The target was an SseB family protein from Ectobacillus.

Target sequence: MADITISSQVEAMLLLAKNDPNKRKLFYQAFLESFVYVAGTLEEEEGARQGTMTLKYFQGDGRWILPIFTKLEYLAQAIVEDMPVISVRVKELFEQVDPEATVVLNVGTELDKTFSPEEVQDLVSGEIFKKY

Starting minibinder sequence: DVDLADLSPAELLLYLQRQQAAAASSNPVYLVIDLSGMKADDSGEYEGTLNITVVDAKGKVLKKKKLKKFKIKITPKKPPPETYTFTFTFKKKK

Predicted structure:
């Protein structure tokens, strides 16, 4: 049995939700307000104190994947390519994710979760909270 | 003390790319672009204080810079089709 190191409220809620479907909504609520690490780039706009961030998608298993992480250590273990990292609130990130992409949280760890494009959409719209 | 305070965000990204290439075999460092000090509007544009930190793989902050009154738009565009393929590492089951 592997020991799981929990370093945040959202990680604790995820583990609970994996073991108890009745905790799923509590996880979603905490998760949407939390911050995650995601690979991406920043392009500064000329002389204007502003820029555009582009999310870095990866191709895996025949689909586009956006890997996201609750802590930088997990990102460092999963993504070996040299690239910048963005720390962003989940609610705002999910509003910007390509509608065809699959989001994978904490890939390669015991605290993982895959969000289908439909699940991402339901979280953005709030529909997921209407299902008791 | 050498500080990254005078570099633009684009120059910081180039600096980090050079540092990670030089350190690829030993101690990777990451440029973290932290949006927690910013507020997003309904169009997905952020405004506020952009925190930029250079951290090691354990999360230790090595350098930091704050950019006040900075605006950022996150684009949803997919990368070009030739983008990198990564092998995700899974822990071995007992």
């Amino acid at each position: 049995m592997a020991d799981i190191t929990i370093s945040s409220q959202v990680e604790a809620m995820l583990l609970l939700a994996k073991n108890d479907p009745n905790k799923r909504k509590l996880f979603y609520q905490a998760f949407l307000e939390s911050f995650v690490y995601v690979a991406g780039t920043l392009e500064e706009e000329e002389g204007a104190r502003q820029g555009t961030m582009t999310l870095k998608y990866f191709q895996g298993d025949g689909r586009w994947i956006l890997p996201i992480f609750t802590k930088l250590e997990y990102l460092a273990q999963a993504i070996v390519e040299d690239m910048p990292v963005i720390s962003v609130r989940v609610k705002e990130l999910f509003e910007q994710v390509d509608p065809e992409a699959t989001v994978v949280l904490n890939v390669g760890t015991e605290l993982d979760k895959t969000f289908s494009p439909e699940e991402v959409q339901d979280l953005v719209s709030g529909e997921i909270f209407k299902k008791y | 003390d050498v500080d990254l305070a005078d570099l633009s965000p684009a120059e910081l990204l180039l600096y980090l790319q050079r540092q990670q290439a030089a350190a690829a075999s030993s101690n990777p460092v990451y440029l973290v672009i932290d949006l927690s000090g910013m507020k997003a509007d309904d169009s997905g544009e952020y405004e506020g204080t952009l925190n930029i930190t250079v951290v090691d793989a354990k999360g230790k902050v090595l350098k930091k810079k704050k950019l006040k009154k900075f605006k950022i738009k996150i684009t949803p565009k997919k990368p070009p089709p030739e983008t990198y393929t990564f092998t995700f590492t899974f822990k071995k089951k007992k």

All structures and binding changes described here were computed by a model that evaluated predicted interfaces, and none was measured.

## Design 1

The swap p.Tyr46Gln, in binder strand 3, was predicted to be neutral. It replaced an aromatic ring with a flexible amide, but neither version could be placed reliably on the target. The starting sequence remained the baseline.

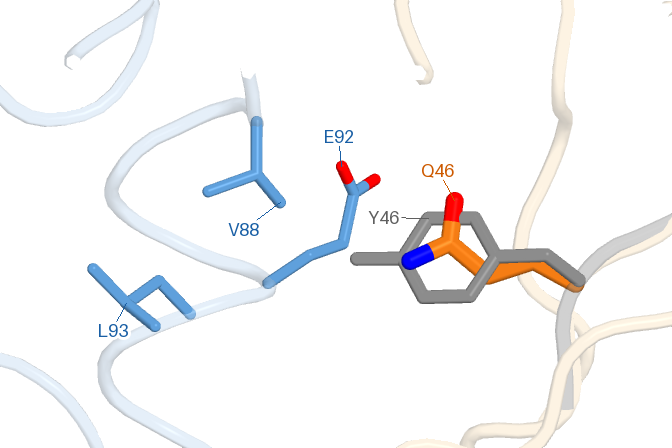
The p.Tyr46Gln swap, with the old side chain in gray, the new one in orange and target Val88, Glu92 and Leu93 in blue. The close-ups each come from a single predicted structure, whose polar contacts are dashed; a bond that most other predictions lack is treated as absent in the text.

## Design 2

With p.Leu13Ile/p.Phe86Leu, predicted affinity was essentially unchanged. These swaps reshaped hydrophobic side chains in helix 1 and a loop of the binder without producing a defined binding mode, and neither was kept.

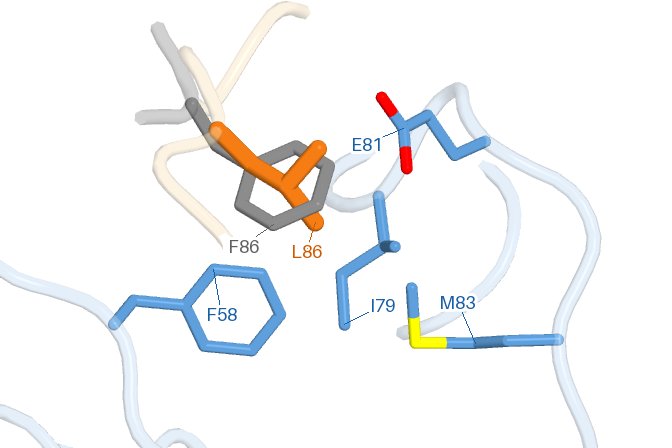
The p.Phe86Leu swap near target Phe58, Ile79, Glu81 and Met83.

## Design 3

The loop swaps p.Ala57Arg/p.Phe90Asp were together predicted to be neutral. Putting charges at these nonpolar positions left the binder's placement uncertain, and the baseline stood.

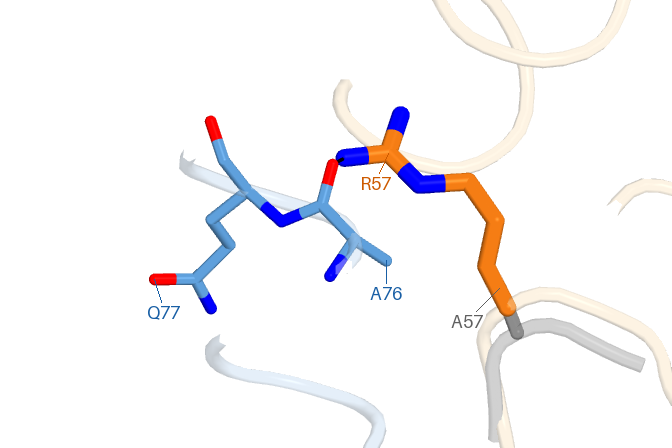
The p.Ala57Arg swap beside target Ala76 and Gln77.

## Design 4

Combining p.Tyr46Lys/p.Phe88Thr made no appreciable difference to predicted affinity. Aromatic residues in strand 3 and a loop of the binder became polar, but no credible complex emerged, and both swaps were dropped.

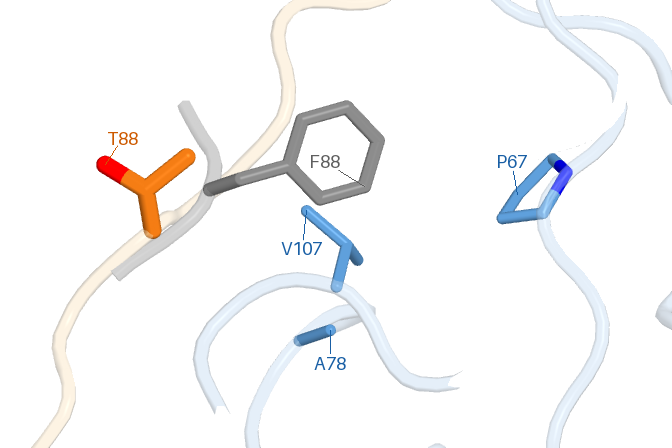
The p.Phe88Thr swap with target Pro67, Ala78 and Val107.

## Design 5

In binder helix 1, p.Leu16Val was predicted to be neutral. Valine is shorter and generally less suited to helices, but with the docking unresolved there were no contacts to compare. Leucine was retained.

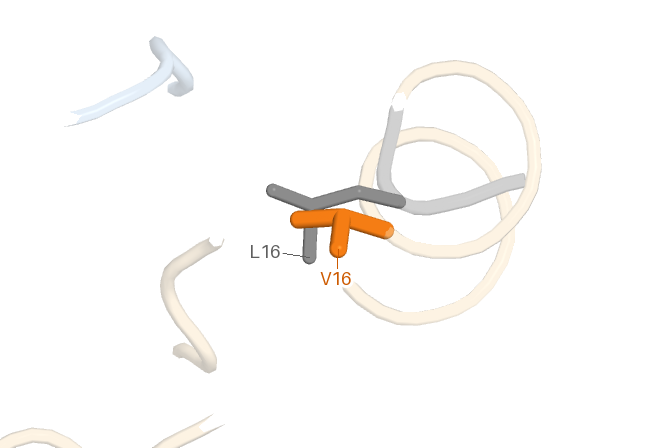
The p.Leu16Val swap, with no target residue near enough to draw.

## Design 6

After p.Pro76Leu, predicted affinity stayed about level. Exchanging a rigid proline for leucine in this binder loop did not settle the complex, so the starting sequence was still the baseline.

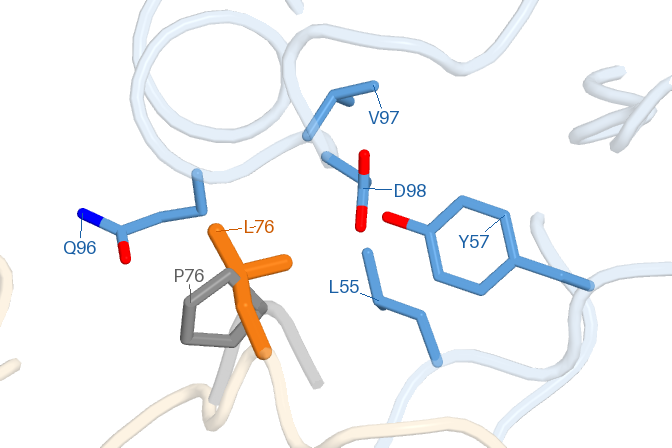
The p.Pro76Leu swap among target Leu55, Tyr57, Gln96 and Asp98.

## Design 7

The swap p.Phe70Tyr, in binder strand 6, increased predicted affinity and became the baseline. The binder now took up a well-defined position, with its Tyr70 hydrogen bonding to target Glu44 and resting against target Arg49 and Gln50. Since tyrosine differs from phenylalanine only by a hydroxyl, this polar patch probably suited a ring that could also donate a hydrogen bond.

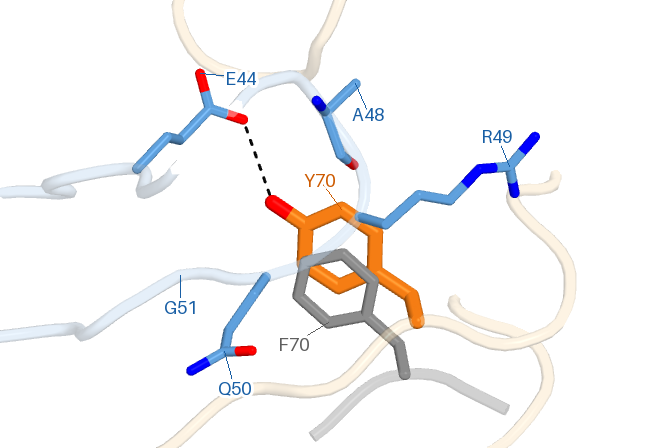
The p.Phe70Tyr swap with target Glu44, Arg49, Gln50 and Gly51.

## Design 8

In binder strand 5, p.Leu67Ser was predicted to be neutral and was not adopted. The leucine had only grazed target Arg49, and serine made no lasting contact, while binder Tyr70 added packing against target Gly51. The leucine therefore seemed to contribute little to the interface.

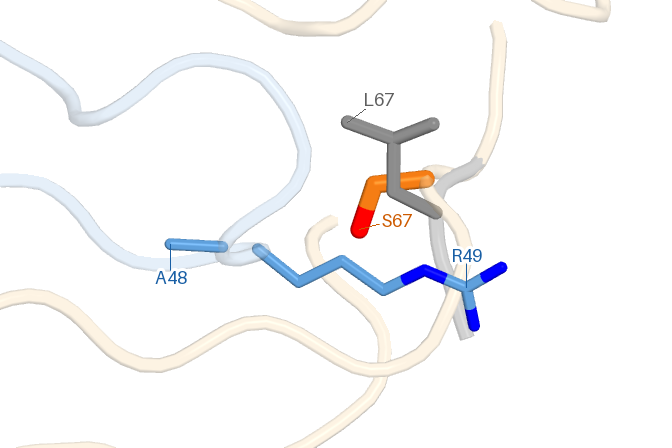
The p.Leu67Ser swap near target Ala48 and Arg49.

## Design 9

With p.Val29Asn/p.Val32Met/p.Tyr70Val/p.Phe86Val, predicted affinity decreased sharply, and the set was discarded. In the baseline, binder Val29 in strand 1 had hydrogen bonded through its backbone to target Asp82 and Met83, and binder Val32 had lain against target Tyr37 and Leu72. Binder Tyr70 had engaged target Glu44, Arg49 and Gln50, and binder Phe86 had met target Phe58. The variant could no longer be docked reliably. Losing the tyrosine was a plausible cause, although the other swaps may have shared the blame.

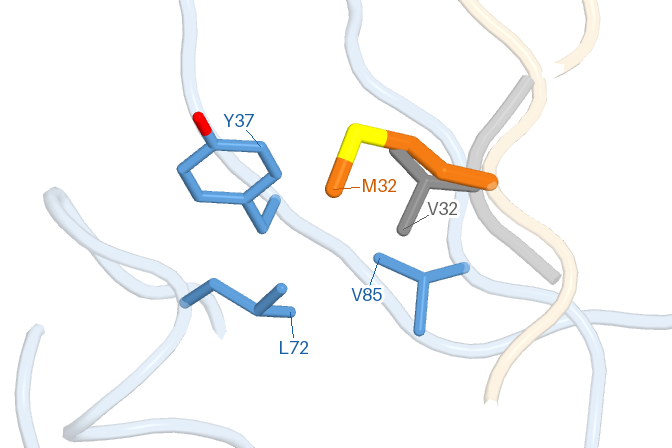
The p.Val32Met swap with target Tyr37, Leu72 and Val85.

## Design 10

The helix 1 swap p.Gln20Arg was predicted to be beneficial and was carried forward. Glutamine had scarcely reached target Asp82, whereas arginine packed against it and formed a salt bridge. Binder Ala10 also gained contact with target Leu42. The longer, positively charged side chain apparently complemented the acidic target loop.

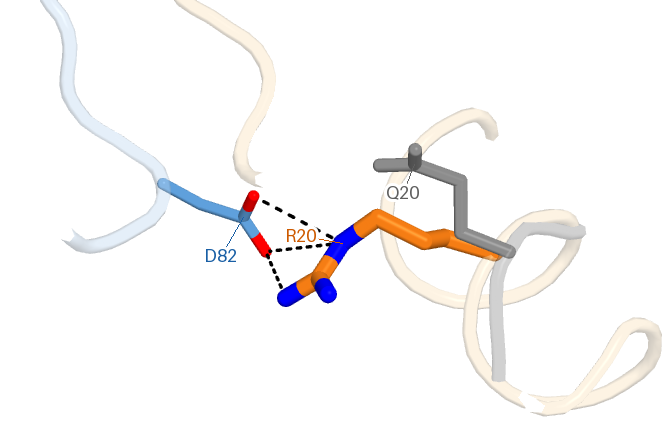
The p.Gln20Arg swap beside target Asp82.

## Design 11

In the loop after binder strand 1, p.Leu35Lys was predicted to be strongly deleterious and was rejected. Lysine preserved the packing against target Ile86 and Val88 and added a salt bridge to target Glu92, but the backbone hydrogen bond with target Ser87 disappeared. Binder Ile33, Ser36 and Tyr46 also lost their packing against target Leu42, Phe35 and Glu92, respectively. New contacts elsewhere, including a backbone bond between binder Thr75 and target Leu55, did not compensate. A charge beside this hydrophobic surface may have disturbed the pairing of binder and target strands.

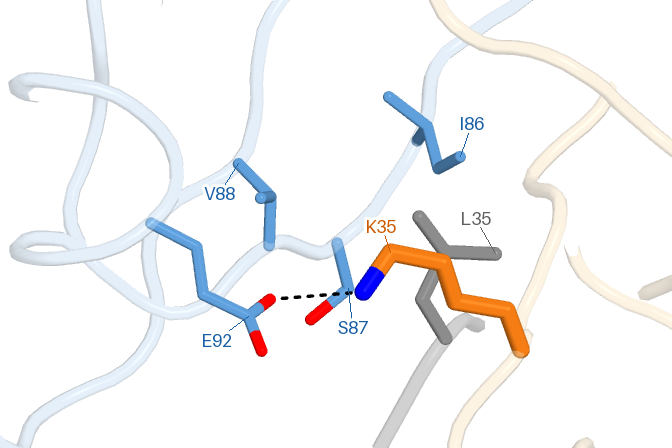
The p.Leu35Lys swap with target Ile86, Ser87, Val88 and Glu92.

## Design 12

The pair p.Leu16Tyr/p.Tyr84Phe increased predicted affinity and formed the next baseline. Binder position 16 had no persistent target contact before or after. At binder loop position 84, tyrosine had merely brushed target Tyr57 and Trp64, while phenylalanine settled against target Lys56 and Phe58. Other contacts rearranged, with binder Lys78 reaching target Trp64 and binder Phe88 leaving target Phe58. The less polar ring may have fitted this aromatic region better, but neither swap was tested alone.

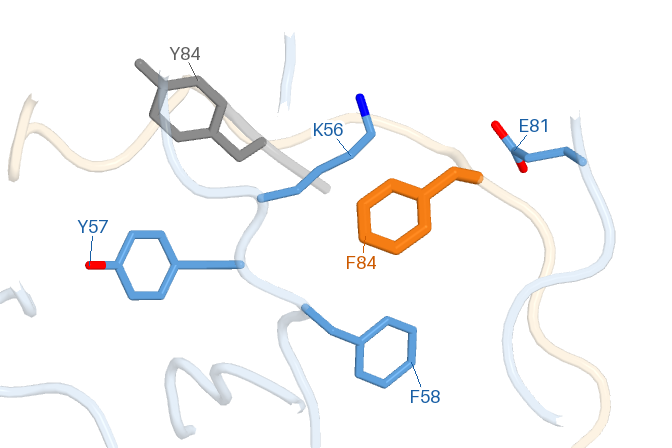
The p.Tyr84Phe swap near target Lys56, Tyr57 and Phe58, with the old binder overlaid on the new pose.

## Design 13

For p.Ala57Met/p.Phe84Pro, the result was a large decrease in predicted affinity, and the baseline was kept. Binder Ala57 had lightly touched target Ala76, and its replacement formed a backbone hydrogen bond with target Glu73. Binder Pro84, however, lacked the ring's contacts with target Lys56 and Phe58, and binder Ala10 separated from target Glu44. Proline plausibly both removed packing surface and constrained the loop, although a cost from methionine could not be excluded.

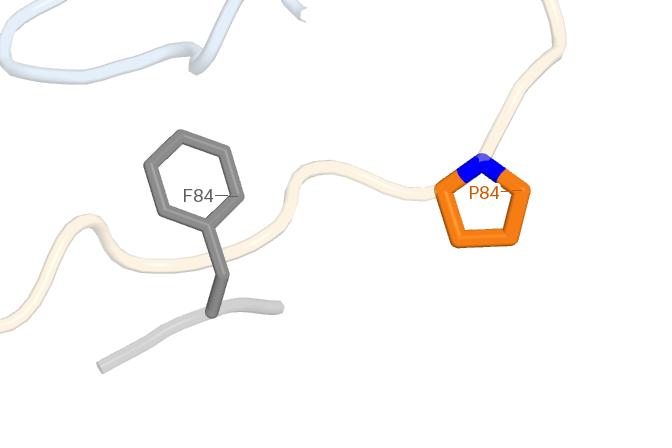
The p.Phe84Pro swap, with the old binder overlaid on the new pose and no target residue within drawing range.

## Design 14

The loop swap p.Pro79Glu was predicted to be highly deleterious and was not retained. Proline had rested against target Tyr57, whereas glutamate found no stable partner. Binder Ser8 and Ala10 also lost their hydrogen bonds to target Glu44, although binder Tyr16 gained one to target Asp82. These distant changes suggested that the compact, rigid proline had helped to seat the binder as a whole.

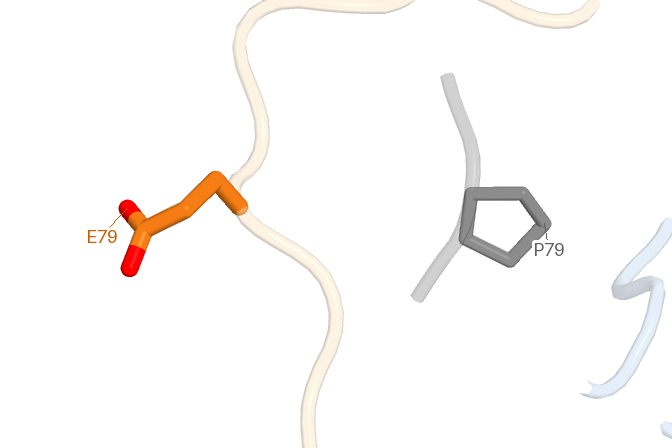
The p.Pro79Glu swap, with the old binder superposed on the new pose and no target residue close enough to show.

## Design 15

With p.Gln17Glu/p.Asp34Thr/p.Tyr46Ser/p.Ile72Leu, predicted affinity decreased steeply, leaving the baseline in place. Binder Gln17 and Tyr46 had packed against and hydrogen bonded to target Asp82 and Glu92, respectively. Binder Asp34 had only skimmed target Ser87, as binder Ile72 had target Leu42, Gly51 and Met53. The variant had no dependable binding mode. Repulsion between the new glutamate and target Asp82, or serine's short reach, could have contributed, but the effects were inseparable.

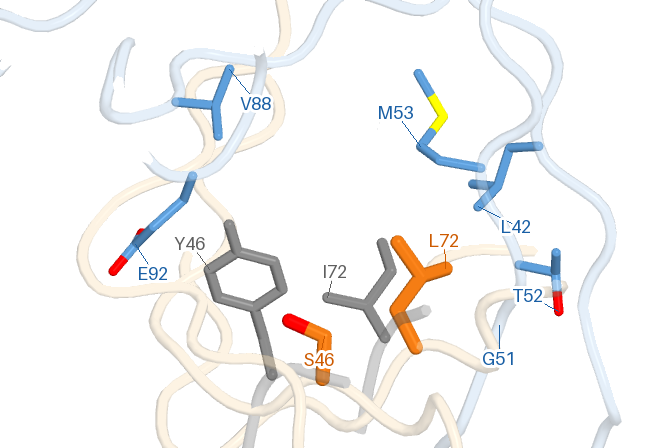
The p.Tyr46Ser/p.Ile72Leu swaps near target Leu42, Gly51, Met53, Val88 and Glu92, with the variant overlaid on the earlier pose.

## Design 16

The combination p.Gln17Ala/p.Ala40Leu/p.Gly59Lys/p.Lys94Asn was predicted to be beneficial and became the baseline. Binder Ala17 stayed against target Asp82 but gave up glutamine's hydrogen bond. In strand 2, binder Leu40 packed against target Glu92, which alanine had hardly reached. Binder Lys59 formed a salt bridge with target Glu73 from a previously unengaged loop position, while binder position 94 remained without a steady contact. Added reach and charge pairing probably outweighed the lost bond, though no individual swap could be credited.

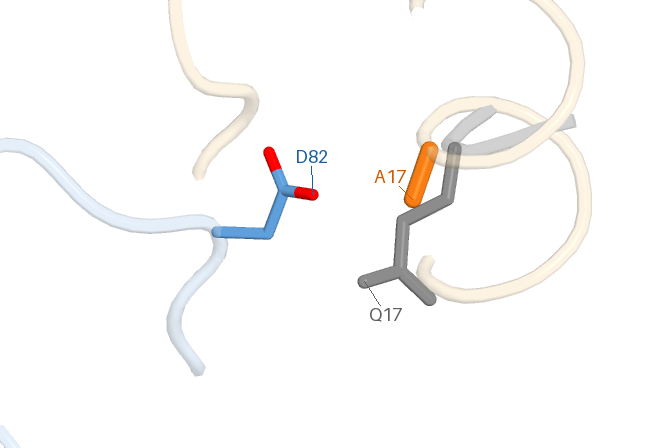
The p.Gln17Ala swap beside target Asp82.

## Design 17

Introducing p.Tyr30Arg/p.Leu67Trp/p.Tyr70Glu/p.Ile74Val greatly decreased predicted affinity, and the swaps were dropped. Binder Tyr30 in strand 1 had nestled among target Leu75, Ala76, Met83 and Val85 and hydrogen bonded to the backbone of target Ile79. Binder Ile74 in strand 6 had contacted target Leu55, Ile86 and Gln96. Binder Tyr70 had lain against target Arg49 and Gln50, with binder Leu67 only at the margin. The variant's placement was uncertain, perhaps because well-packed rings became charged side chains and the isoleucine was shortened.

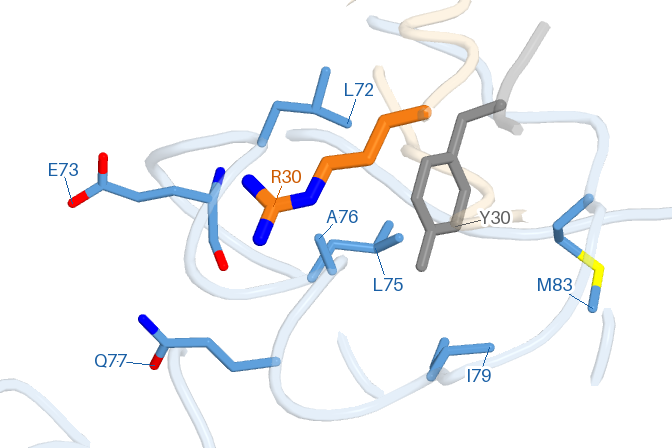
The p.Tyr30Arg swap near target Leu75, Ala76, Ile79 and Met83, with the variant overlaid on the earlier pose.

## Design 18

The set p.Ala17Asp/p.Val29Leu/p.Thr87Ile/p.Lys91Arg was predicted to be severely deleterious and was rejected. The binder shifted, and its Asp17 only grazed target Met83 and Pro84, whereas alanine had sat against target Asp82. Binder position 29 lost its backbone hydrogen bonds to target Asp82 and Met83. In the binder's loops, position 87 lost its faint contact with target Ala78 to Val80, and position 91 left target Gly108. Binder Leu31 gained a backbone bond with target Ser87, suggesting that the strand had slipped. Repulsion from target Asp82 was one possible trigger, but it was not isolated.

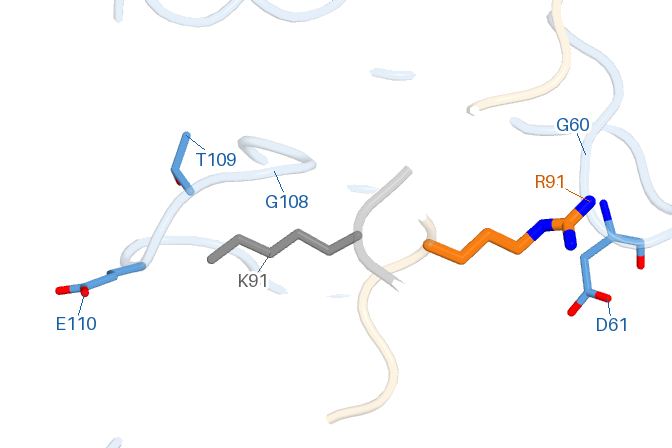
The p.Lys91Arg swap with target Gly60, Asp61, Gly108 and Glu110.

## The final design and the target's preferences

Design 16 was the best overall, with a large increase in predicted affinity over the start. It carried p.Leu16Tyr/p.Gln17Ala/p.Gln20Arg/p.Ala40Leu/p.Gly59Lys/p.Phe70Tyr/p.Tyr84Phe/p.Lys94Asn, and its interface was modelled with confidence.

Final sequence: DVDLADLSPAELLLYYARQRAAAASSNPVYLVIDLSGMKLDDSGEYEGTLNITVVDAKKKVLKKKKLKKYKIKITPKKPPPETFTFTFTFKKKN

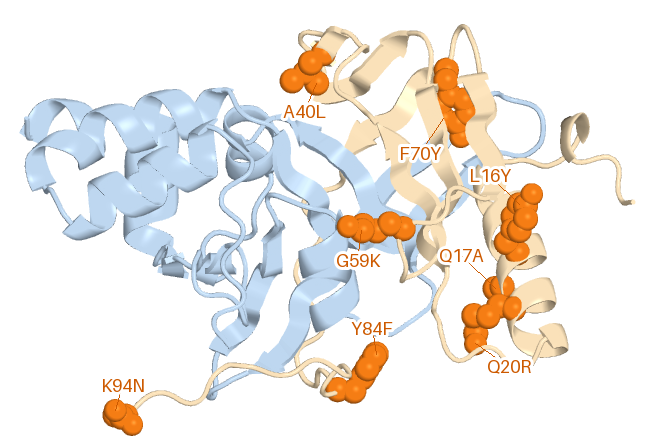
The final complex, with the target in pale blue, the binder in pale orange and side chains that differ from the start as orange spheres.

The predictions favored a binder that paired its backbone with the target's strands. Binder Val29, Leu31, Ile33 and Leu35 ran along target Met83 to Ser87, while binder Lys71, Lys73 and Thr75 followed target Arg49 to Met53. Aromatic or aliphatic side chains at binder positions 30, 32, 33, 35 and 74 covered the adjoining hydrophobic surface. Binder Phe86, Phe88 and Phe90 extended this coverage around target Phe58 and Ile65, although binder Phe84 was no longer among the steady contacts.

At the polar edges, the predictions favored tyrosine at binder position 70, even though its hydrogen bond to target Glu44 did not persist, and arginine at position 20, facing target Asp82. Binder Leu40 against target Glu92 and binder Lys59 against target Glu73 were supported only as part of a group.

The clearest changes to avoid were lysine in place of binder Leu35 and glutamate in place of binder Pro79. Combined swaps also argued, less directly, against an acidic residue at binder position 17 and against removing the rings at positions 30, 46, 70 and 84. Overall, the predictions favored new salt bridges where they left the strand pairing and hydrophobic packing intact.